The target is dihydrofolate reductase from Crocinitomicaceae.

Target sequence: MRVSIIVAVAKNGVIGRKNNLVWRLRDDMKFFSDTTRGHTVITGRKNYESIPEKYRPLPNRSNIVVTRNTDFVAPGSHVVHSLAAAMEYAADIGTAEAFIIGGGEIYRQALERLNVERVLLTHVNAEPEGDTFFELDSVATGWHRTSLGEFRADDRNEHGFEIVEYSRVDS

Starting minibinder: GNLFLAQVALWDKLVKDDPDAYAEFERRGFTEDEILDEIEKAIKELGLEELKEEVMAIARRRLEERAQ

Predicted complex (target, then binder):
């Protein structure tokens, strides 16, 4: 089972503000959808709850919600109480690839505790205010870097961005 | 991001082959025109106007297929 992070990050490390994204990038939305479809996604509870209820779970993929709240219910999703339990369940259902999709705490735990084999990182050319961050230094060294595309700001994308695959060479 | 993941959800429901995509509307007795109006409203709500033509064309095709 391959474990991947997928995330969009501003130049200043911001990924969100008040449990919302801080930009609108249509081509990044399409990339996320196409990349994660048919696979497993792993999310923290707050990130899951930031989705309006009528759009939960994300369709056409297995949804795993990580929370310490033992009473939490997520109809159509699988609730676990640790990232290790999420990995076990993903393996048990025959997952070929599991995507860590946030929020900030779950990204941090994945980088510290899991063997993350790739990071699909959208580098957004913006410096917005925010309260949730991704540690960009975590991909500064020790990763092979492959550009998957560059996009200019336009009617569909508020900012320019580059989608980059960071993959481990020696694991 | 709640708006981003809502956009992913809408895109996958309407553009990808999701067998449950229209079931709620059908259970509530919506006509095809009412379903198309609701889809257009969701496109505006989620800021997907750039994809409107593509999404609406797919939705019309799916509704025609289900009516047969």
């Amino acid at each position: 089972m391959r474990v991947s992070i997928i995330v969009a990050v501003a130049k200043n490390g911001v990924i969100g503000r008040k449990n919302n994204l801080v930009w609108r990038l249509r081509d990044d939305m399409k990339f996320f959808s196409d990349t994660t479809r048919g696979h497993t996604v792993i999310t923290g509870r707050k990130n899951y709850e930031s989705i309006p209820e009528k759009y939960r779970p994300l369709p056409n993929r297995s949804n795993i919600v990580v929370t310490r709240n033992t009473d939490f219910v997520a109809p159509g999703s699988h609730v676990v109480h640790s990232l290790a339990a999420a990995m076990e369940y993903a393996a048990d259902i025959g997952t070929a690839e599991a995507f860590i999709i946030g929020g900030g705490e779950i990204y941090r735990q994945a980088l510290e505790r899991l063997n993350v084999e790739r990071v699909l990182l959208t580098h957004v050319n913006a410096e917005p205010e925010g309260d949730t961050f991704f540690e960009l230094d975590s991909v500064a060294t020790g990763w092979h870097r492959t550009s998957l595309g560059e996009f200019r700001a336009d009617d569909r994308n508020e900012h320019g961005f580059e989608i980059v695959e960071y993959s481990r060479v020696d694991s | 991001g709640n708006l981003f993941l809502a956009q992913v959800a809408l895109w996958d429901k309407l553009v990808k082959d999701d067998p449950d995509a229209y079931a709620e509307f059908e259970r509530r007795g919506f006509t095809e025109d009412e379903i198309l109006d609701e889809i257009e409203k969701a496109i505006k709500e989620l800021g997907l106007e750039e994809l409107k033509e593509e999404v609406m064309a797919i939705a019309r095709r799916r509704l025609e297929e289900r009516a047969q």

All structures, and the effect of every mutation, are inferred from computational predictions rather than measured.

## Round 1: L5M+L48R

Binder Leu5, in the first helix, rests against the target's Phe32, Ile51 and Leu58, while Leu48, in a binder loop, has no steady partner. The pair is predicted to be very harmful, leaving no reliable binding pose. This hydrophobic patch may prefer branched leucine to flexible methionine, though the new arginine could also be responsible.

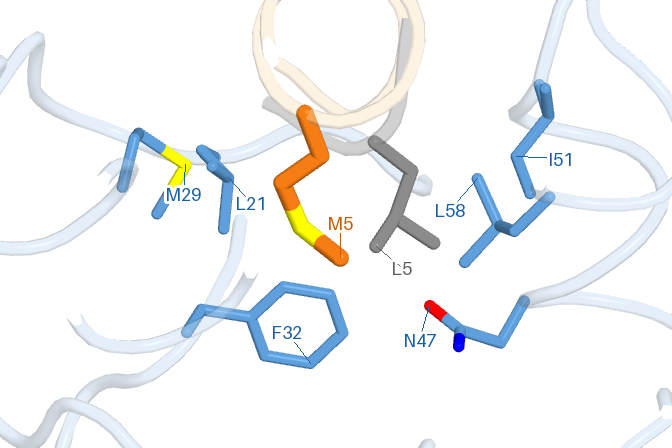
L5M near target Phe32, Ile51 and Leu58, with the old side chain gray, the new one orange and target residues blue. Each close-up shows one of several predicted models, with close polar atoms joined by dashes; some don't hold up in repeat predictions, and the text doesn't count them.

## Round 2: A6L+V8D

In the same helix, Ala6 touches target Pro52 and Tyr55, and Val8 touches target Met29, Phe32 and Ser33. Replacing both is predicted to be very harmful, and the binder's placement becomes uncertain. Burying a carboxylate among nonpolar groups is a likely cost, as is crowding by leucine.

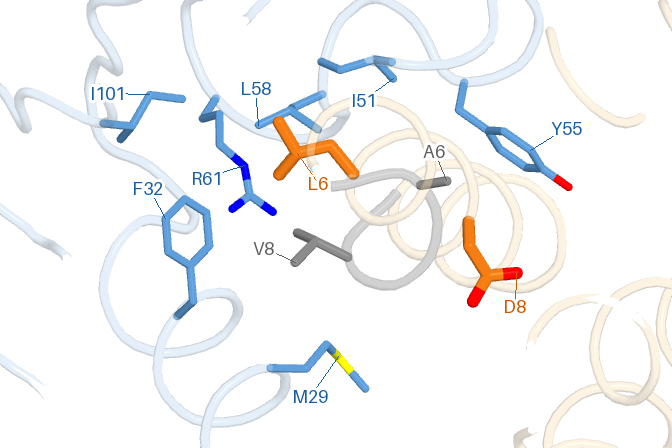
A6L+V8D laid onto the earlier pose, near target Met29, Phe32 and Tyr55.

## Round 3: A9V+L48M

Binder Ala9 lies against target Tyr55 and Pro59; binder Leu48 has no lasting contact. These mutations are predicted to be harmless but bring no gain, so the incumbent stays. Val9 meets target Ile51 and Tyr55, while binder Ala6 loses target Pro52. The slightly larger side chain seems to be accommodated by trading contacts.

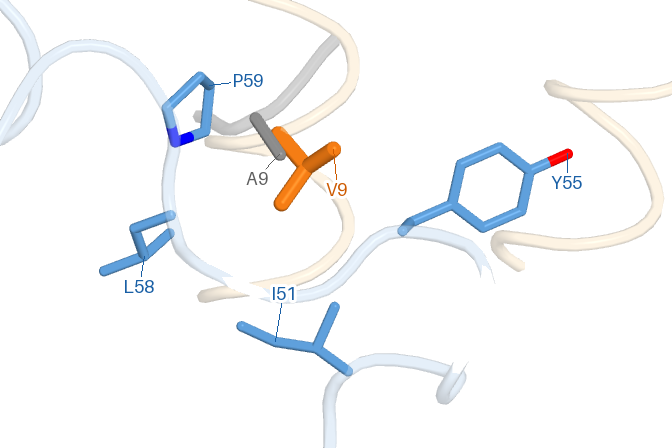
A9V among target Ile51, Tyr55, Leu58 and Pro59.

## Round 4: F4M+V8L

Binder Phe4 and Val8, a helical turn apart, share the target's Met29 and Phe32, and Phe4 also reaches target Leu21. The change is predicted to be harmful. No dependable pose emerges, but methionine may cover the patch less well than a ring, or leucine may be too large at position 8.

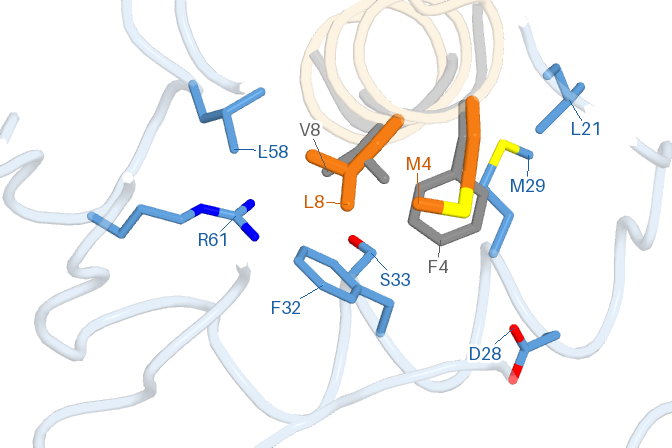
F4M+V8L beside target Leu21, Met29 and Phe32.

## Round 5: L5Q+L48E

Polar residues replace binder Leu5, seated on target Phe32, Ile51 and Leu58, and the unengaged binder Leu48. The combination is predicted to be very harmful, with no trustworthy pose. Plausibly, glutamine's amide gives up water without finding hydrogen-bond partners, although L48E may contribute.

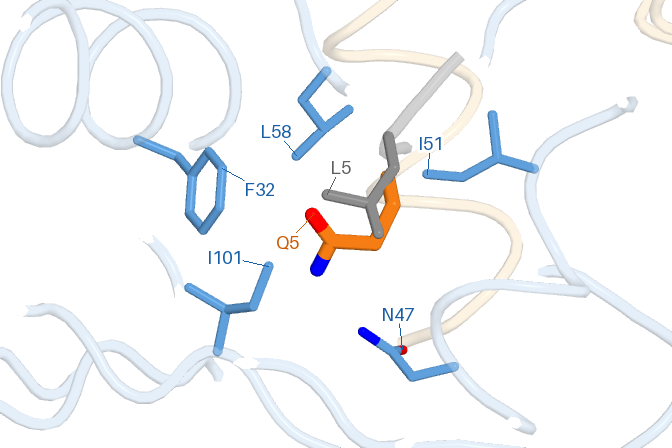
L5Q beside target Phe32, Ile51 and Leu58.

## Round 6: V8W+A9T

Binder Val8 faces target Met29, Phe32 and Ser33, and its neighbor Ala9 faces target Tyr55 and Pro59. Mutating the two is predicted to be very harmful, and the binder cannot be placed with confidence. Since valine, similar in shape to threonine, is tolerated at position 9, tryptophan's bulk is the likelier cause.

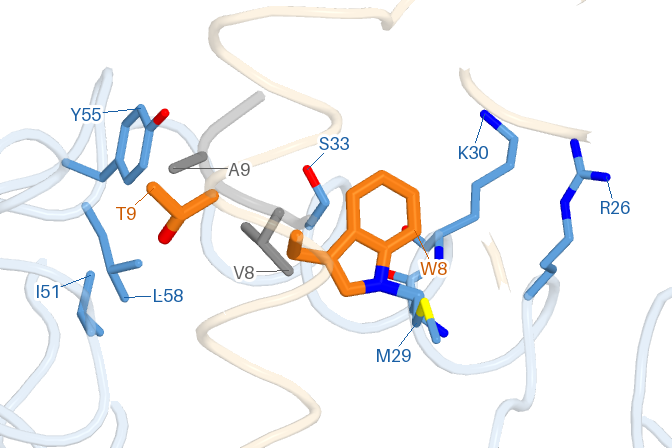
V8W+A9T near target Met29, Ser33 and Tyr55.

## Round 7: G1F+V8A

The binder's terminal Gly1 only grazes target Asn19, Asn20 and Ser50, while Val8 sits on target Met29, Phe32 and Ser33. This pair is predicted to be helpful and enters the incumbent. Phe1 leans on target Pro52. Ala8 keeps both hydrophobic partners and makes a backbone hydrogen bond with target Ser33, and binder Trp11 gains a hydrogen bond to target Asp34. Alanine may let the helix settle better, but the added ring could matter as much.

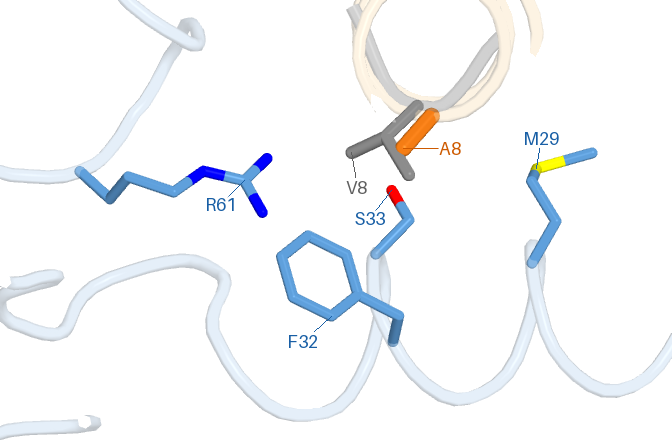
V8A beside target Met29, Phe32 and Ser33.

## Round 8: L3Y+K13F

Two aromatic rings enter the first helix, replacing Leu3, which has no steady contact, and Lys13, which touches target Pro59. They are predicted to be very harmful together. The pose is unreliable, and the known contacts do not explain the loss.

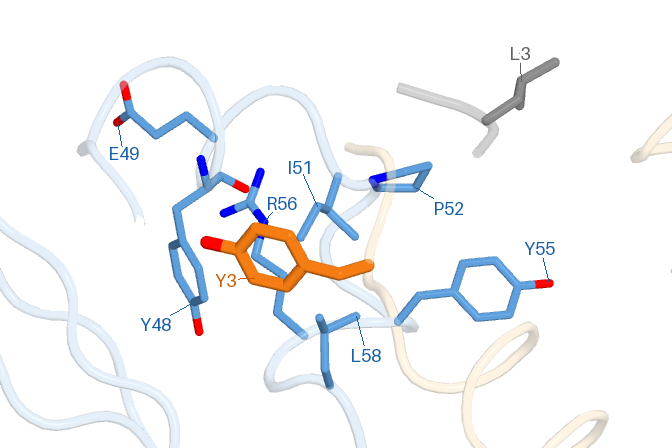
L3Y laid onto the earlier pose, with target Ile51, Pro52 and Tyr55.

## Round 9: F4Y+L5Q

Binder Phe4 now contacts target Leu21, Asp28, Met29 and Phe32, and Leu5 still covers target Phe32, Ile51 and Leu58. Making both more polar is predicted to be very harmful, and no convincing pose remains. A second setback involving L5Q suggests that this surface needs nonpolar partners, though neither mutation is tested alone.

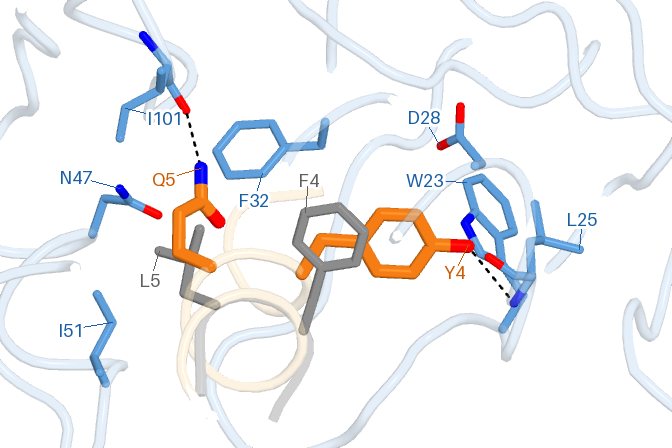
F4Y+L5Q near target Asp28, Phe32 and Ile51.

## Round 10: K44E+L51S

Lys44, in the binder's third helix, has no regular partner; Leu51, in the following loop, touches target Arg26, Lys30 and Arg156. The mutations are predicted to be helpful, and both are kept. The pose shifts, leaving Ser51 brushing target Lys54 and Tyr55 and Glu44 unengaged. Binder Glu32 gains a salt bridge to target Lys30, and binder Leu10 reaches target Tyr55. Removing the leucine, adding negative charge, or both may favor an arrangement that presents the acidic third helix to the target's basic residues.

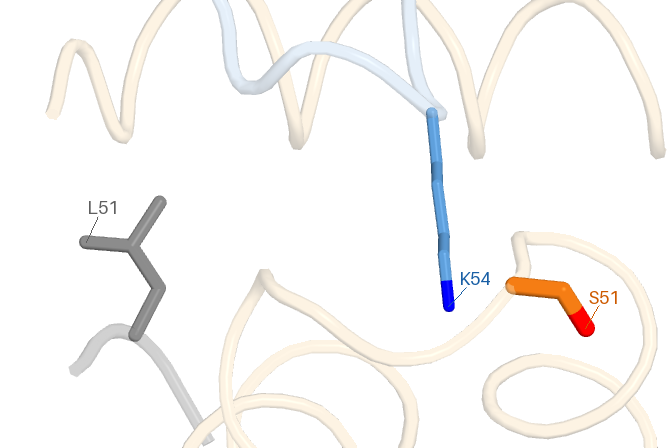
L51S near target Lys54, with the old binder laid onto the new pose.

## Round 11: D12T+K16V

Binder Asp12 forms salt bridges with target Arg37 and Arg61 and a hydrogen bond with target Asn60. One turn along, Lys16 lies against the same Arg37 and Asn60. Their replacement is predicted to be very harmful, leaving the pose unresolved. The likely reason is that neutral threonine cannot replace a carboxylate shared by two arginines.

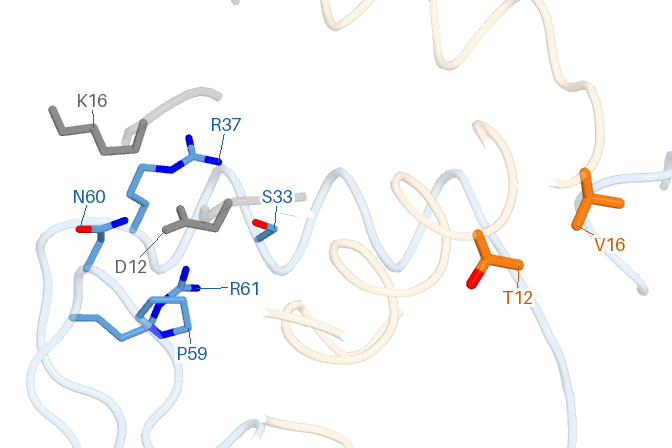
D12T+K16V laid onto the earlier pose, near target Arg37, Asn60 and Arg61.

## Round 12: A9L+E50A

Binder Ala9 contacts target Pro59, while the binder loop's Glu50 skims target Lys54 and Tyr55. This combination is predicted to be very harmful and yields no credible pose. Leucine may overfill a space that earlier accepted valine, though losing a charge near target Lys54 could also count.

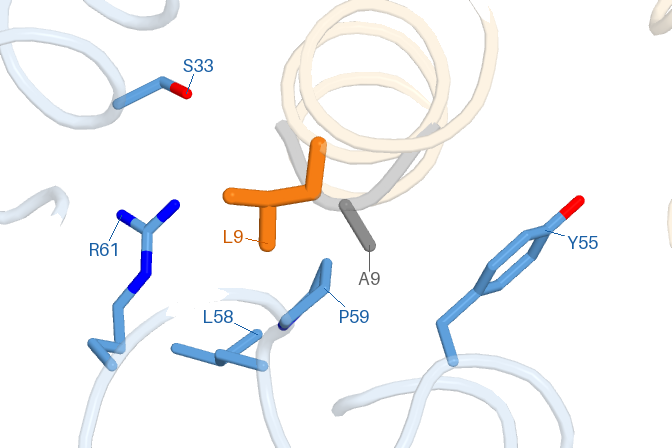
A9L among target Tyr55, Leu58 and Pro59.

## Round 13: K16V+K52P

Binder Lys16 adjoins target Arg37 and Asn60, and Lys52, in the binder's fourth helix, rests on target Tyr55. The pair is predicted to be very helpful and is carried forward. Val16 keeps the same partners, and the binder's new Pro52 touches target Lys54 as well as Tyr55. Both mutations remove positive charge near basic target residues, and proline may also stiffen the junction of loop and helix; the credit cannot be divided. The result also points to D12T as the problem in round 11.

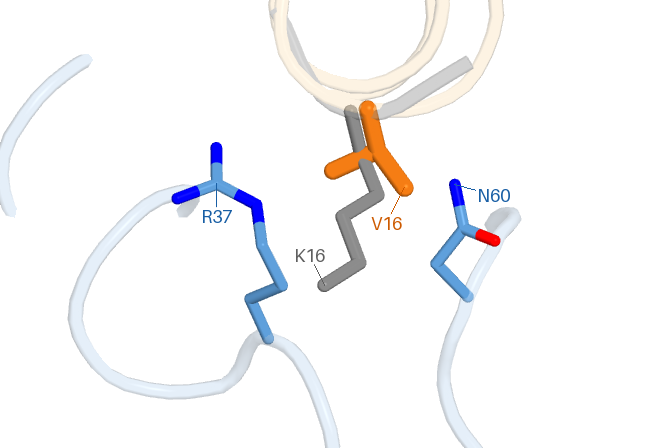
K16V beside target Arg37 and Asn60.

## Round 14: W11I+E64A

Binder Trp11 lies along target Lys30 and hydrogen-bonds to target Asp34, whereas Glu64, in the fourth helix, has no steady contact. The exchange is predicted to be harmful. Ile11 makes only glancing contacts, probably because it lacks both the reach and the NH donor of the indole ring.

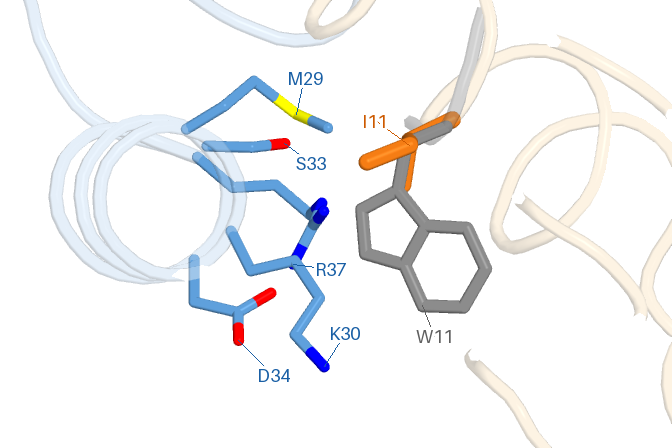
W11I near target Met29, Lys30 and Asp34.

## Round 15: V16T+L48F

Binder Val16 touches target Arg37 and Asn60, and binder Leu48, once unengaged, now sits on target Pro52 and Tyr55. Changing them is predicted to be harmful. Yet Thr16 gains a hydrogen bond to target Arg37, and Phe48 keeps leucine's partners. Binder Glu50 loses its backbone hydrogen bond to target Tyr55, so the ring may disturb the loop; alternatively, threonine's new bond may not repay its desolvation.

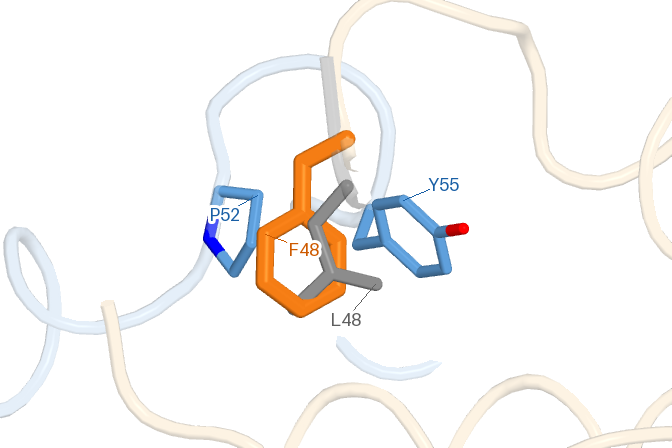
L48F against target Pro52 and Tyr55.

## Round 16: L3Y+V15Q

In the first helix, Leu3 lacks a steady partner and Val15 just reaches target Arg37. These mutations are predicted to be harmless, with no advantage, and are not kept. Tyr3 meets target Arg24 and Gln15 stays peripheral, while binder Ala8 loses its bond to target Ser33, so gains and losses may cancel. K13F now looks the likelier cause in round 8, although the pose has since shifted.

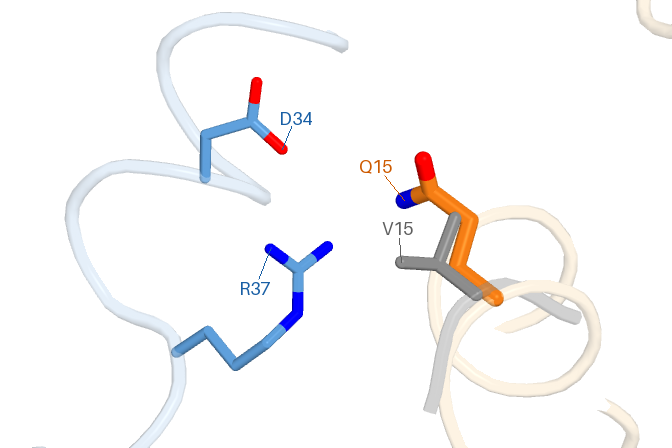
V15Q near target Asp34 and Arg37.

## Round 17: L36G+E40A

On the binder's third helix, Leu36 nestles against target Arg26, Met29 and Lys30, and Glu40 pairs with target Arg24 and Arg26. Trimming both is predicted to be very harmful. The replacements scarcely reach target Arg26, which also loses its salt bridge to binder Asp33. Lost packing, lost charge pairing and glycine's poor helix propensity may all contribute.

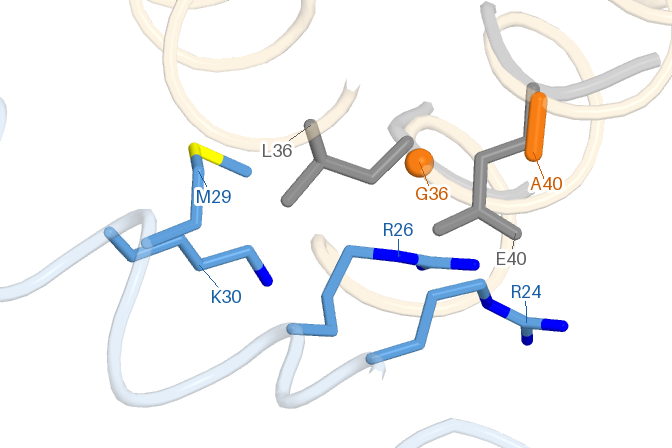
L36G+E40A facing target Arg24, Arg26, Met29 and Lys30.

## Round 18: D37S+V55A

Binder Asp37 makes salt bridges with target Arg26 and Arg156, while Val55, in the fourth helix, lightly touches target Tyr55. The pair is predicted to be harmful. Ser37 forms neither bridge, the simplest explanation. Ala55 remains marginal, but binder Leu10 and Leu48 both lose target Tyr55, so looser packing may add to the cost.

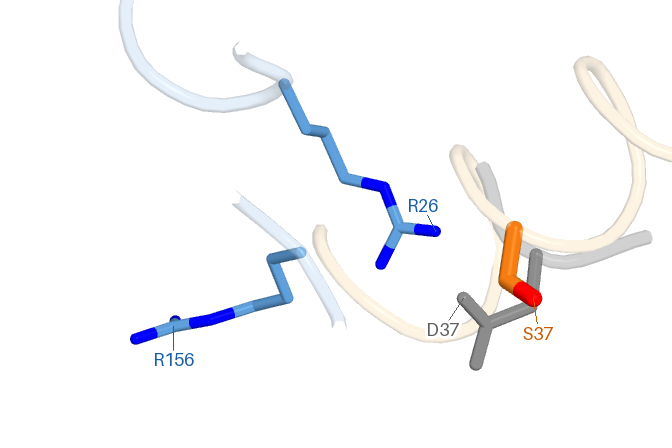
D37S beside target Arg26 and Arg156.

## What the target wants

The best design carries G1F+V8A+K16V+K44E+L51S+K52P and is predicted to be far better than the start, with a confidently modelled interface.

Final sequence: FNLFLAQAALWDKLVVDDPDAYAEFERRGFTEDEILDEIEKAIEELGLEESPEEVMAIARRRLEERAQ

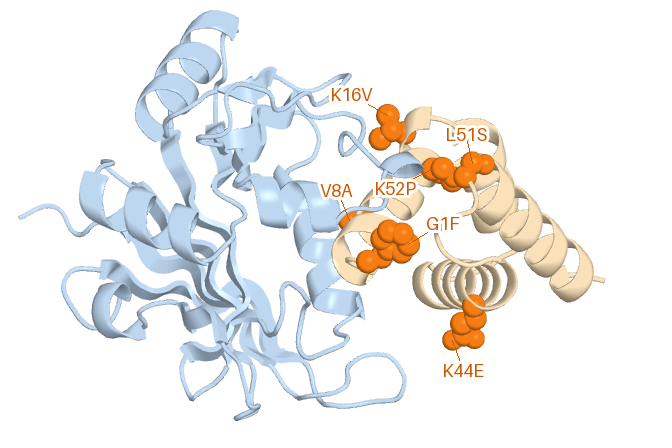
The final complex, with the target pale blue, the binder pale orange and side chains that differ from the start as orange spheres.

The predictions favor a first helix with nonpolar Phe4 and Leu5 on the patch around target Phe32, and small residues at positions 8 and 9. Further along, they favor Trp11 for its hydrogen bond to target Asp34, Asp12 between target Arg37 and Arg61, and uncharged valine at 16.

On the third helix, acidic Glu32, Asp33, Asp37 and Glu40 complement the target's Arg24, Arg26, Lys30 and Arg156, with binder Leu36 supplying packing. Binder Leu48 and Pro52 cover target Tyr55.

Because mutations come in pairs, each single-site preference is an inference. Taken together, the predictions disfavor polar groups on the hydrophobic patch, bulk at binder positions 8 and 9, and removal of the carboxylates that engage the target's arginines.